# Fitting a minibinder to a bacterial ABM domain

The target is a bacterial ABM domain-containing protein: MNEPYLQVIAHYFAKPGNGERVIELLAQLAPPTRAEPGNLDYAYFRSPVDPDHIVILERYRDAGGLDAHRETPHFQRIGIGEIIPLLDRRDVTRYMVLPDTGTATLPGAAR

The starting binder has 91 residues: SEEEVREELDILDRILKIIEYMEEERPFMGLKSAKLQLQVAAEIAAELRAYGYTIDPELFKKGLEAETLEELFKYVAEIKKQVLERMKELR

Predicted complex (target, then binder):
């Protein structure tokens, strides 16, 4: 089904030299996150030019799915307890993605 | 000792990072998740006892008993103040 979803894009900037540890922790966090009823996708990527810069792409059914994720033991133990203290900065963007009906209007396409 | 100061500052910084996360995420956060995050911070704060320092435990207790986000964050702000003051004392 082509349904709306909540896209989360998280830029994590680890303290110098901690990018590898953040990746190790994300490897532990991702499987139980993907098992959550409200999670649709969870992927993470490390910058090839800044080993301490990691991007996480998350998809949830809606805001309730993201709320439920934040209440899980794995998010609290691993995300809050271990990952967050290793970061210098986070830049997180959240937005709803609409279904692709084949008639999408792209930004800047106005005539 | 120099090592003990460094270790205590690390614990304080970990608490501070969690509090800053909570402050940044406040517009998108429910009370239940905020309490879970405060509980993680409280568990880390208990490690400070080894260094002869204690953040007022009543602040954690009252925050965990809060009935609204606004009430919870009043106690988070007081905890943050104690963390920052102690870090300044140690530096």
């Amino acid at each position: 089904m082509n349904e709306p979803y909540l896209q989360v894009i998280a830029h994590y900037f680890a303290k110098p030299g901690n990018g590898e540890r953040v990746i190790e922790l994300l490897a532990q966090l991702a499987p139980p996150t993907r098992a959550e009823p409200g999670n649709l996708d969870y992927a993470y990527f490390r910058s090839p030019v800044d080993p301490d810069h990691i991007v996480i792409l998350e998809r949830y059914r809606d805001a309730g799915g993201l709320d439920a994720h934040r209440e899980t033991p794995h998010f609290q133990r691993i995300g809050i307890g271990e990952i967050i203290p290793l970061l210098d900065r986070r830049d997180v963007t959240r937005y709803m993605v609409l279904p692709d009906t084949g008639t999408a209007t792209l930004p800047g396409a106005a005539r | 000792s120099e090592e003990e100061v460094r270790e205590e500052l690390d614990i304080l910084d970990r608490i501070l990072k969690i509090i800053e996360y909570m402050e940044e995420e406040r517009p998108f956060m429910g009370l239940k998740s905020a309490k879970l995050q405060l509980q993680v911070a409280a568990e880390i704060a208990a490690e400070l006892r080894a260094y002869g320092y204690t953040i007022d435990p009543e602040l954690f207790k009252k925050g965990l008993e809060a009935e609204t986000l606004e009430e919870l964050f009043k106690y988070v702000a007081e905890i943050k103040k104690q963390v920052l003051e102690r870090m300044k004392e140690l530096r």

The site on the target spans helical residues D67, R70, E71, F75, Q76, I80, G81, I84 and P85, strand residues R90 and R94, and loop residues K15 and L87. The binder meets it with helix 1, helix 2 and the loop between them.

Every structure here, and every verdict on whether a change helps or hurts binding, comes from computation rather than measurement. Each variant is compared with its parent, the best design so far.

## The end of helix 1

The first change is E25R. In the starting binder, E25 forms salt bridges with target R70, R90 and R94. The change is predicted to be highly unfavorable for binding, and no reliable bound pose emerges. Putting a positive charge among arginines probably turns attraction into repulsion.

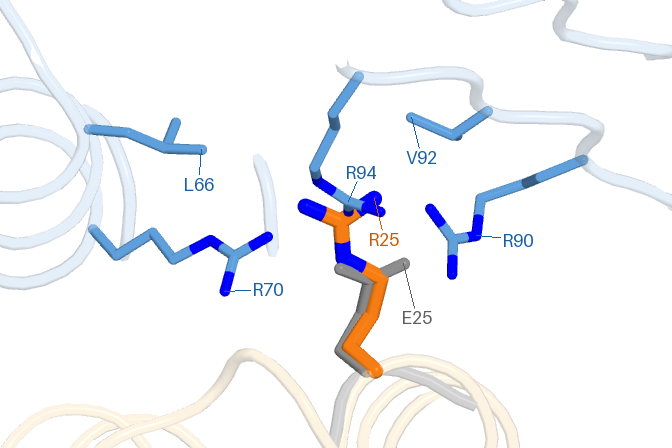
Binder E25R, laid onto the parent's pose near target R70, R90 and R94, with the old side chain gray, the new one orange and target residues blue. Only one of the repeated predictions is pictured each time, with dashes for its possible hydrogen bonds; the discussion ignores those that don't recur across predictions.

E25A cuts the same arginine-facing glutamate back to a methyl group. Once it is introduced, the modelled interaction weakens sharply, and the binder cannot be placed with confidence. Alanine brings neither charge nor bulk, so losing the glutamate seems to be damaging in itself.

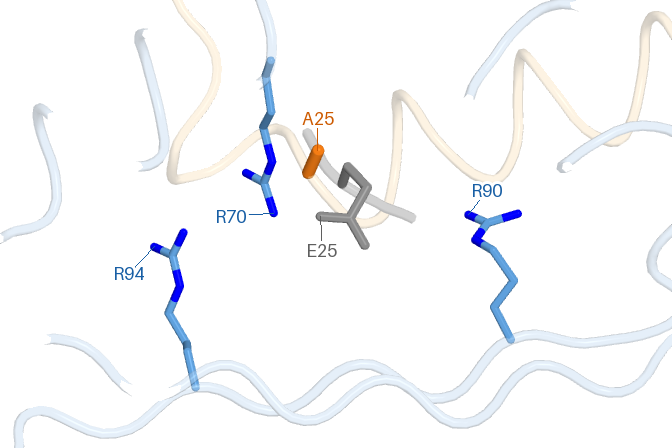
Binder E25A beside target R70, R90 and R94.

Next, E25K offers those arginines a flexible lysine. Following this change, the complex shows severely impaired predicted binding, with an uncertain pose. Flexibility presumably cannot make up for a charge of the wrong sign.

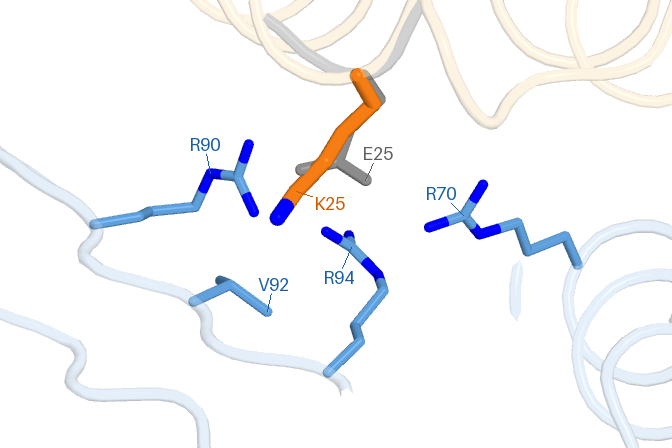
Binder E25K, laid onto the parent's pose near target R70, R90 and R94.

## The facing sides of the two helices

On helix 2, S33H replaces a small serine that rests against target R70. Binding-wise, the variant is predicted to be badly impaired, and it has no dependable pose. An imidazole ring may be too large for the space beside the arginine.

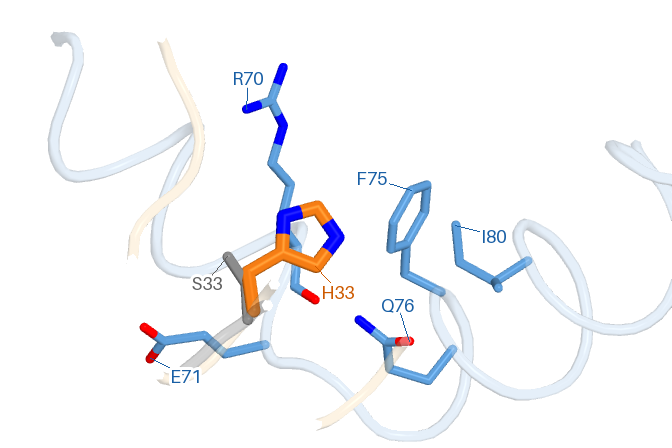
Binder S33H, laid onto the parent's pose near target R70, E71 and Q76.

On helix 1, I18Y alters a residue that packs against target I80 and P85. The variant is expected to lose much of its affinity, and the model settles on no clear arrangement. Isoleucine suits these nonpolar neighbors, whereas tyrosine's longer ring and hydroxyl may be hard to accommodate.

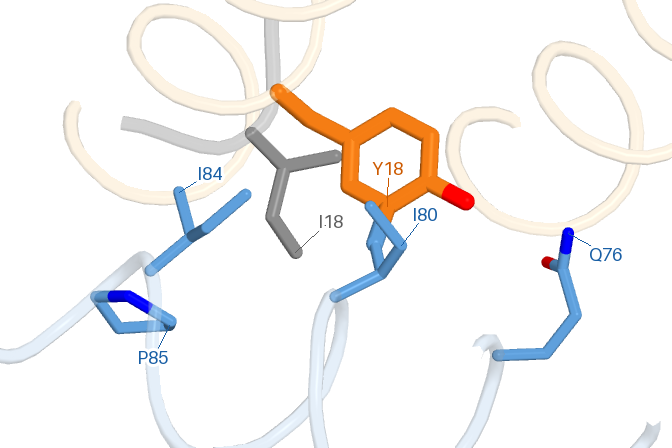
Binder I18Y with target I80, I84 and P85.

L36R changes the helix 2 leucine that lies against target E71 and Q76. It is computed to be strongly unfavorable for binding. Yet the arginine forms a salt bridge with E71 and still touches Q76, so the contacts alone do not explain the drop. Perhaps an exposed ion pair is a poor substitute for leucine's nonpolar packing.

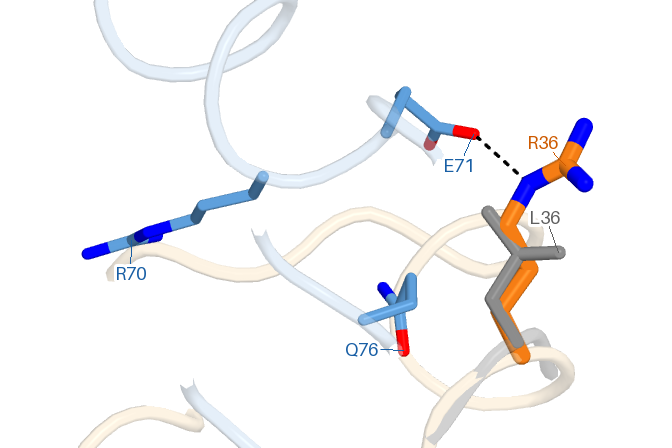
Binder L36R with target R70, E71 and Q76.

## In and around the connecting loop

Just before the loop, E25N swaps the glutamate that pairs with target R70, R90 and R94 for a shorter, neutral amide. With it in place, the predicted interaction weakens greatly and the pose becomes unreliable. Asparagine can form hydrogen bonds, but polarity without negative charge apparently falls short.

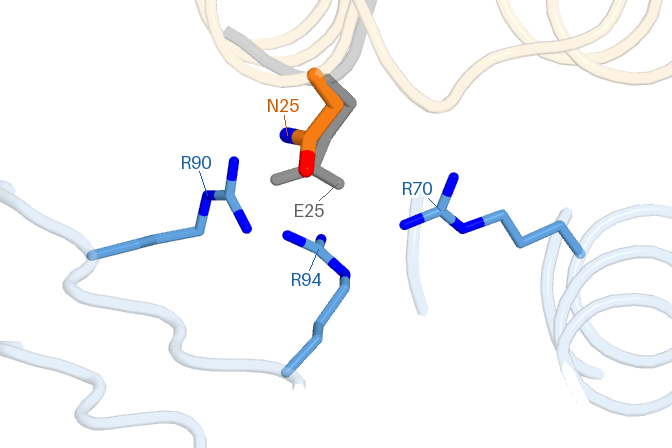
Binder E25N, laid onto the parent's pose near target R70, R90 and R94.

In the loop itself, F28M replaces a phenylalanine that packs against target R94 and hydrogen-bonds to R70 through its backbone. The modelled complex shows essentially unchanged binding. Methionine only grazes target D67 and R70, which suggests that the aromatic ring is dispensable. With no clear gain, the parent keeps F28.

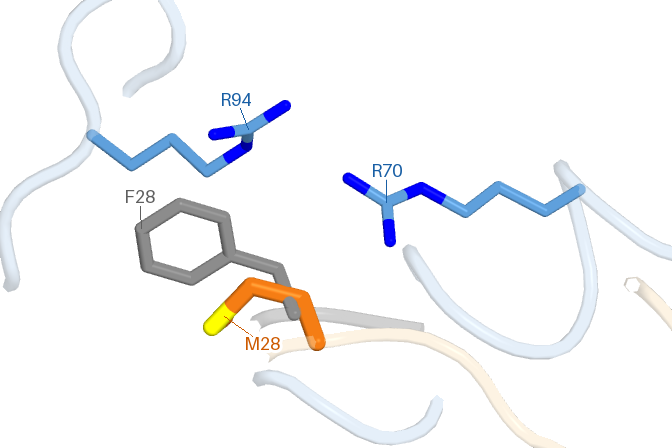
Binder F28M with target R70 and R94.

## The middle turns of the helices

L36H puts a polar ring where leucine meets target E71 and Q76. In predicted binding, this variant is heavily impaired, and no convincing pose is found. Like arginine, histidine differs from leucine in both shape and polarity, and either could matter.

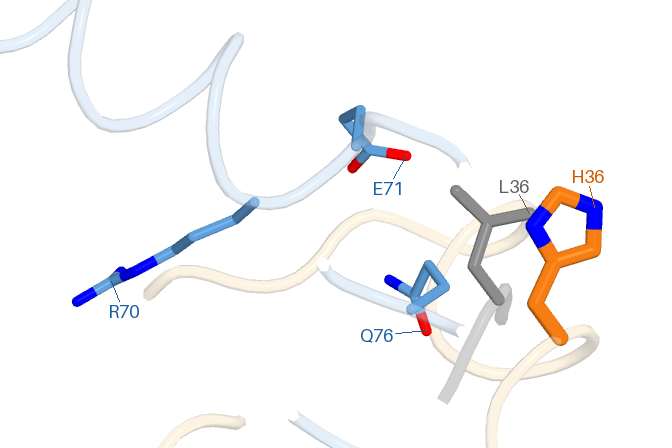
Binder L36H with target R70, E71 and Q76.

Y21E changes the helix 1 tyrosine that packs against target I80, I84 and R90. The variant is predicted to lose a great deal of affinity. The glutamate makes salt bridges with target R70 and R90 and still touches both isoleucines, but binder F28 loses its backbone hydrogen bond to R70. A carboxylate probably covers the hydrophobic patch poorly compared with a broad ring, even when it finds charged partners.

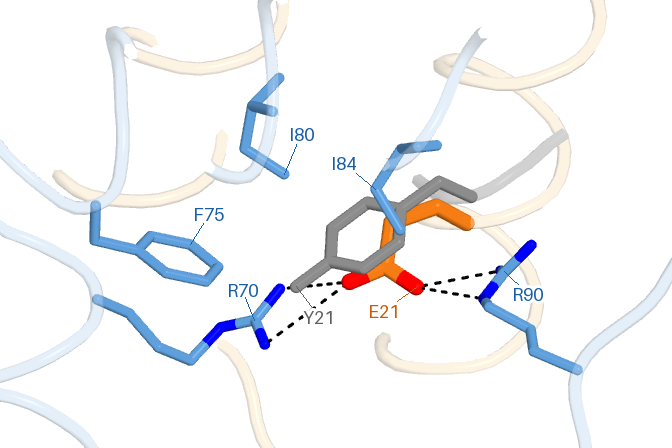
Binder Y21E with target R70, I80, I84 and R90.

L36S tries a small polar residue in place of the leucine against target E71 and Q76. The prediction is that it is very unfavorable for binding. Serine touches Q76 and hydrogen-bonds to it, but no longer reaches E71. Since large and small polar replacements all fare badly, leucine's nonpolar bulk is the likely asset.

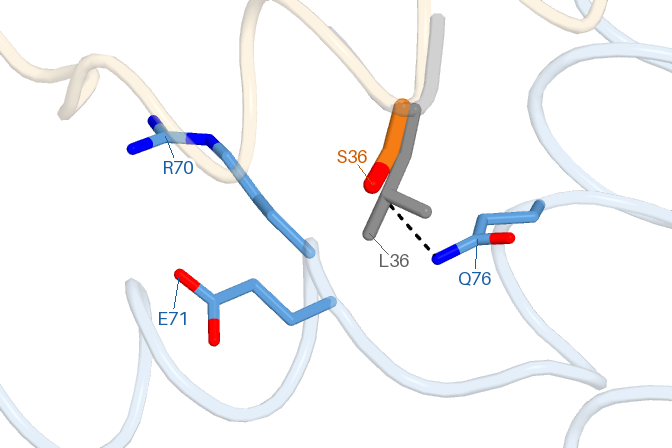
Binder L36S with target R70, E71 and Q76.

## Along helix 1

E25W exchanges the glutamate bridging target R70, R90 and R94 for tryptophan. Once it is introduced, the computed interaction weakens drastically, leaving no trustworthy pose. Aromatic rings can stack with arginines, but here that evidently cannot replace a negative charge, and the bulk may add crowding.

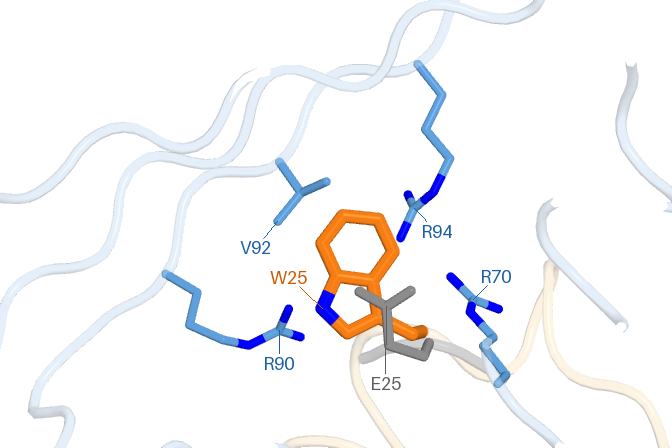
Binder E25W, laid onto the parent's pose near target R70, R90 and R94.

K17V shortens a lysine that lies across target I84 and P85. Following this change, the complex is predicted to bind much more weakly. Valine touches the same residues, so the contacts offer no explanation. Its shorter reach, its lack of charge or its lower preference for helices could be responsible.

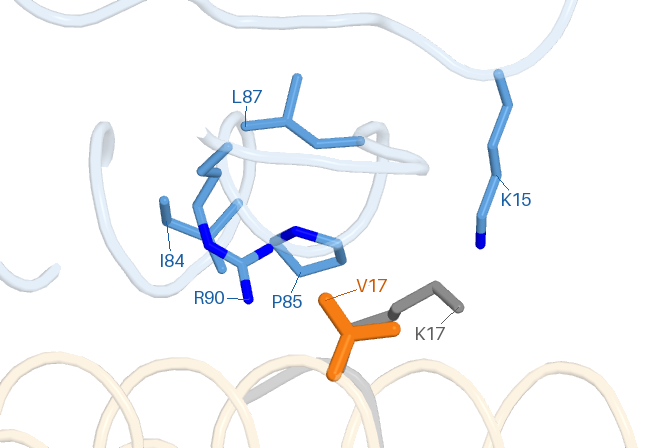
Binder K17V with target K15, I84, P85 and L87.

D13G removes the side chain that forms a salt bridge with target K15. Predicted binding is about unchanged, and the parent retains D13. Glycine makes no lasting contact with the target. Meanwhile, binder K17 gains a hydrogen bond to the backbone of target L87, and binder I18 loses touch with P85. The salt bridge may be worth little, or the rearrangement may offset its loss.

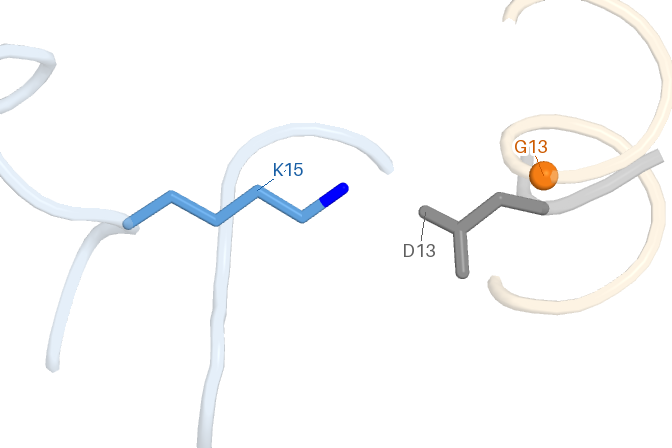
Binder D13G beside target K15.

E25D keeps the charge facing target R70, R90 and R94 but shortens the side chain by one carbon. The variant is expected to lose affinity, clearly though less severely than the other replacements here. Aspartate holds the salt bridges to R70 and R94 but misses R90. Taken together, the variants suggest that charge matters most and glutamate's reach completes the fit.

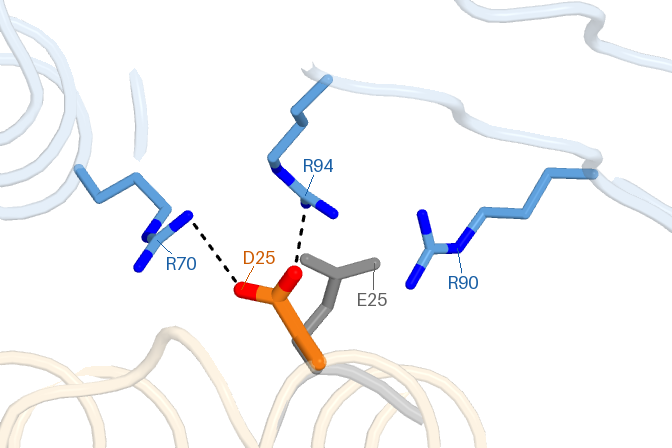
Binder E25D with target R70, R90 and R94.

## From the loop into helix 2

M29I changes a loop methionine that only brushes target R70. It is predicted to be favorable for binding. Isoleucine now packs against R70, and its stiffer, branched side chain may sit more steadily along the arginine's hydrocarbon stem. This variant becomes the parent.

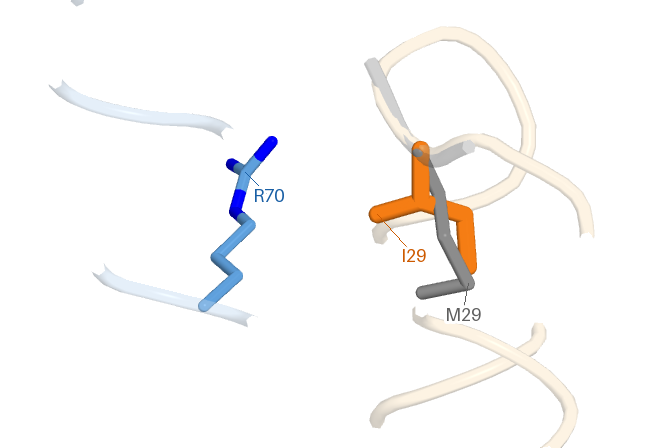
Binder M29I beside target R70.

Q37S is made on that parent, where the helix 2 glutamine packs against target I80. Once serine is introduced, the modelled interaction strengthens. S37 gives up I80 but hydrogen-bonds to target Q76 through both backbone and side chain, and binder S33 regains its contact with R70. A shorter polar residue may let the helix settle closer to Q76. The new parent carries both M29I and Q37S.

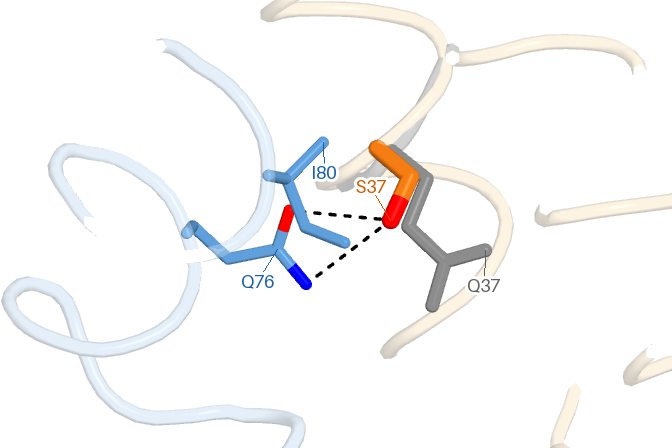
Binder Q37S with target Q76 and I80.

S37D then replaces that Q76-bonded serine with aspartate. The complex shows much the same predicted binding. Aspartate keeps a side-chain hydrogen bond to target Q76 and packs against I80, although the backbone bond to Q76 goes. Binder F28 also loses its backbone bond to target R70, and binder S33 its packing there. A short side chain that can bond to Q76 may be enough at this position, and the parent keeps S37.

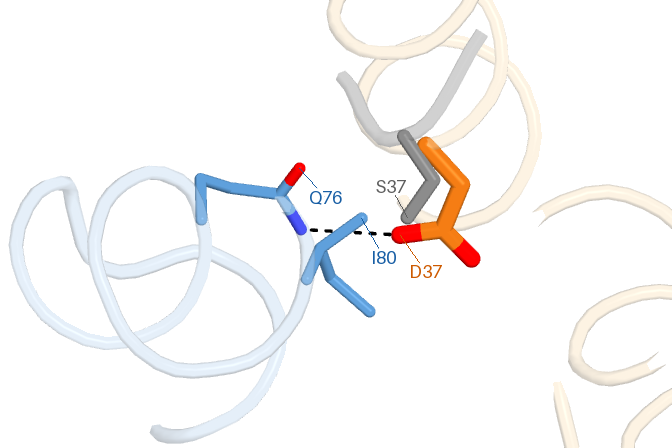
Binder S37D with target Q76 and I80.

## The whole interface

The best design carries M29I and Q37S. It is predicted to bind far better than the starting binder, with a confidently modelled interface.

Its sequence is: SEEEVREELDILDRILKIIEYMEEERPFIGLKSAKLSLQVAAEIAAELRAYGYTIDPELFKKGLEAETLEELFKYVAEIKKQVLERMKELR

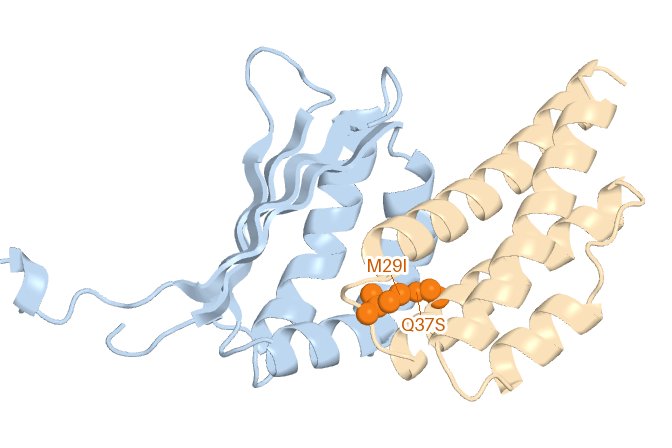
The final complex, with the target pale blue, the binder pale orange and the side chains that differ from the start as orange spheres.

Above all, the predictions favor glutamate at binder position 25, with the charge and length to engage target R70, R90 and R94. Around target I80, I84 and P85, they favor the binder's aromatic Y21, aliphatic I18 and long K17. On helix 2, they prefer a small residue at 33, leucine at 36 against target E71 and Q76, and a short hydrogen-bonding serine or aspartate at 37. In the binder's loop, isoleucine at 29 suits target R70. Binder positions 13 and 28 each tolerate the one replacement tried.

The changes to avoid, by these predictions, are neutral, positive or shortened side chains at 25, rings at 18 or 33, valine at 17, and polar replacements at 36. Trading away the packing of Y21 or L36 is disfavored even when it buys a new salt bridge.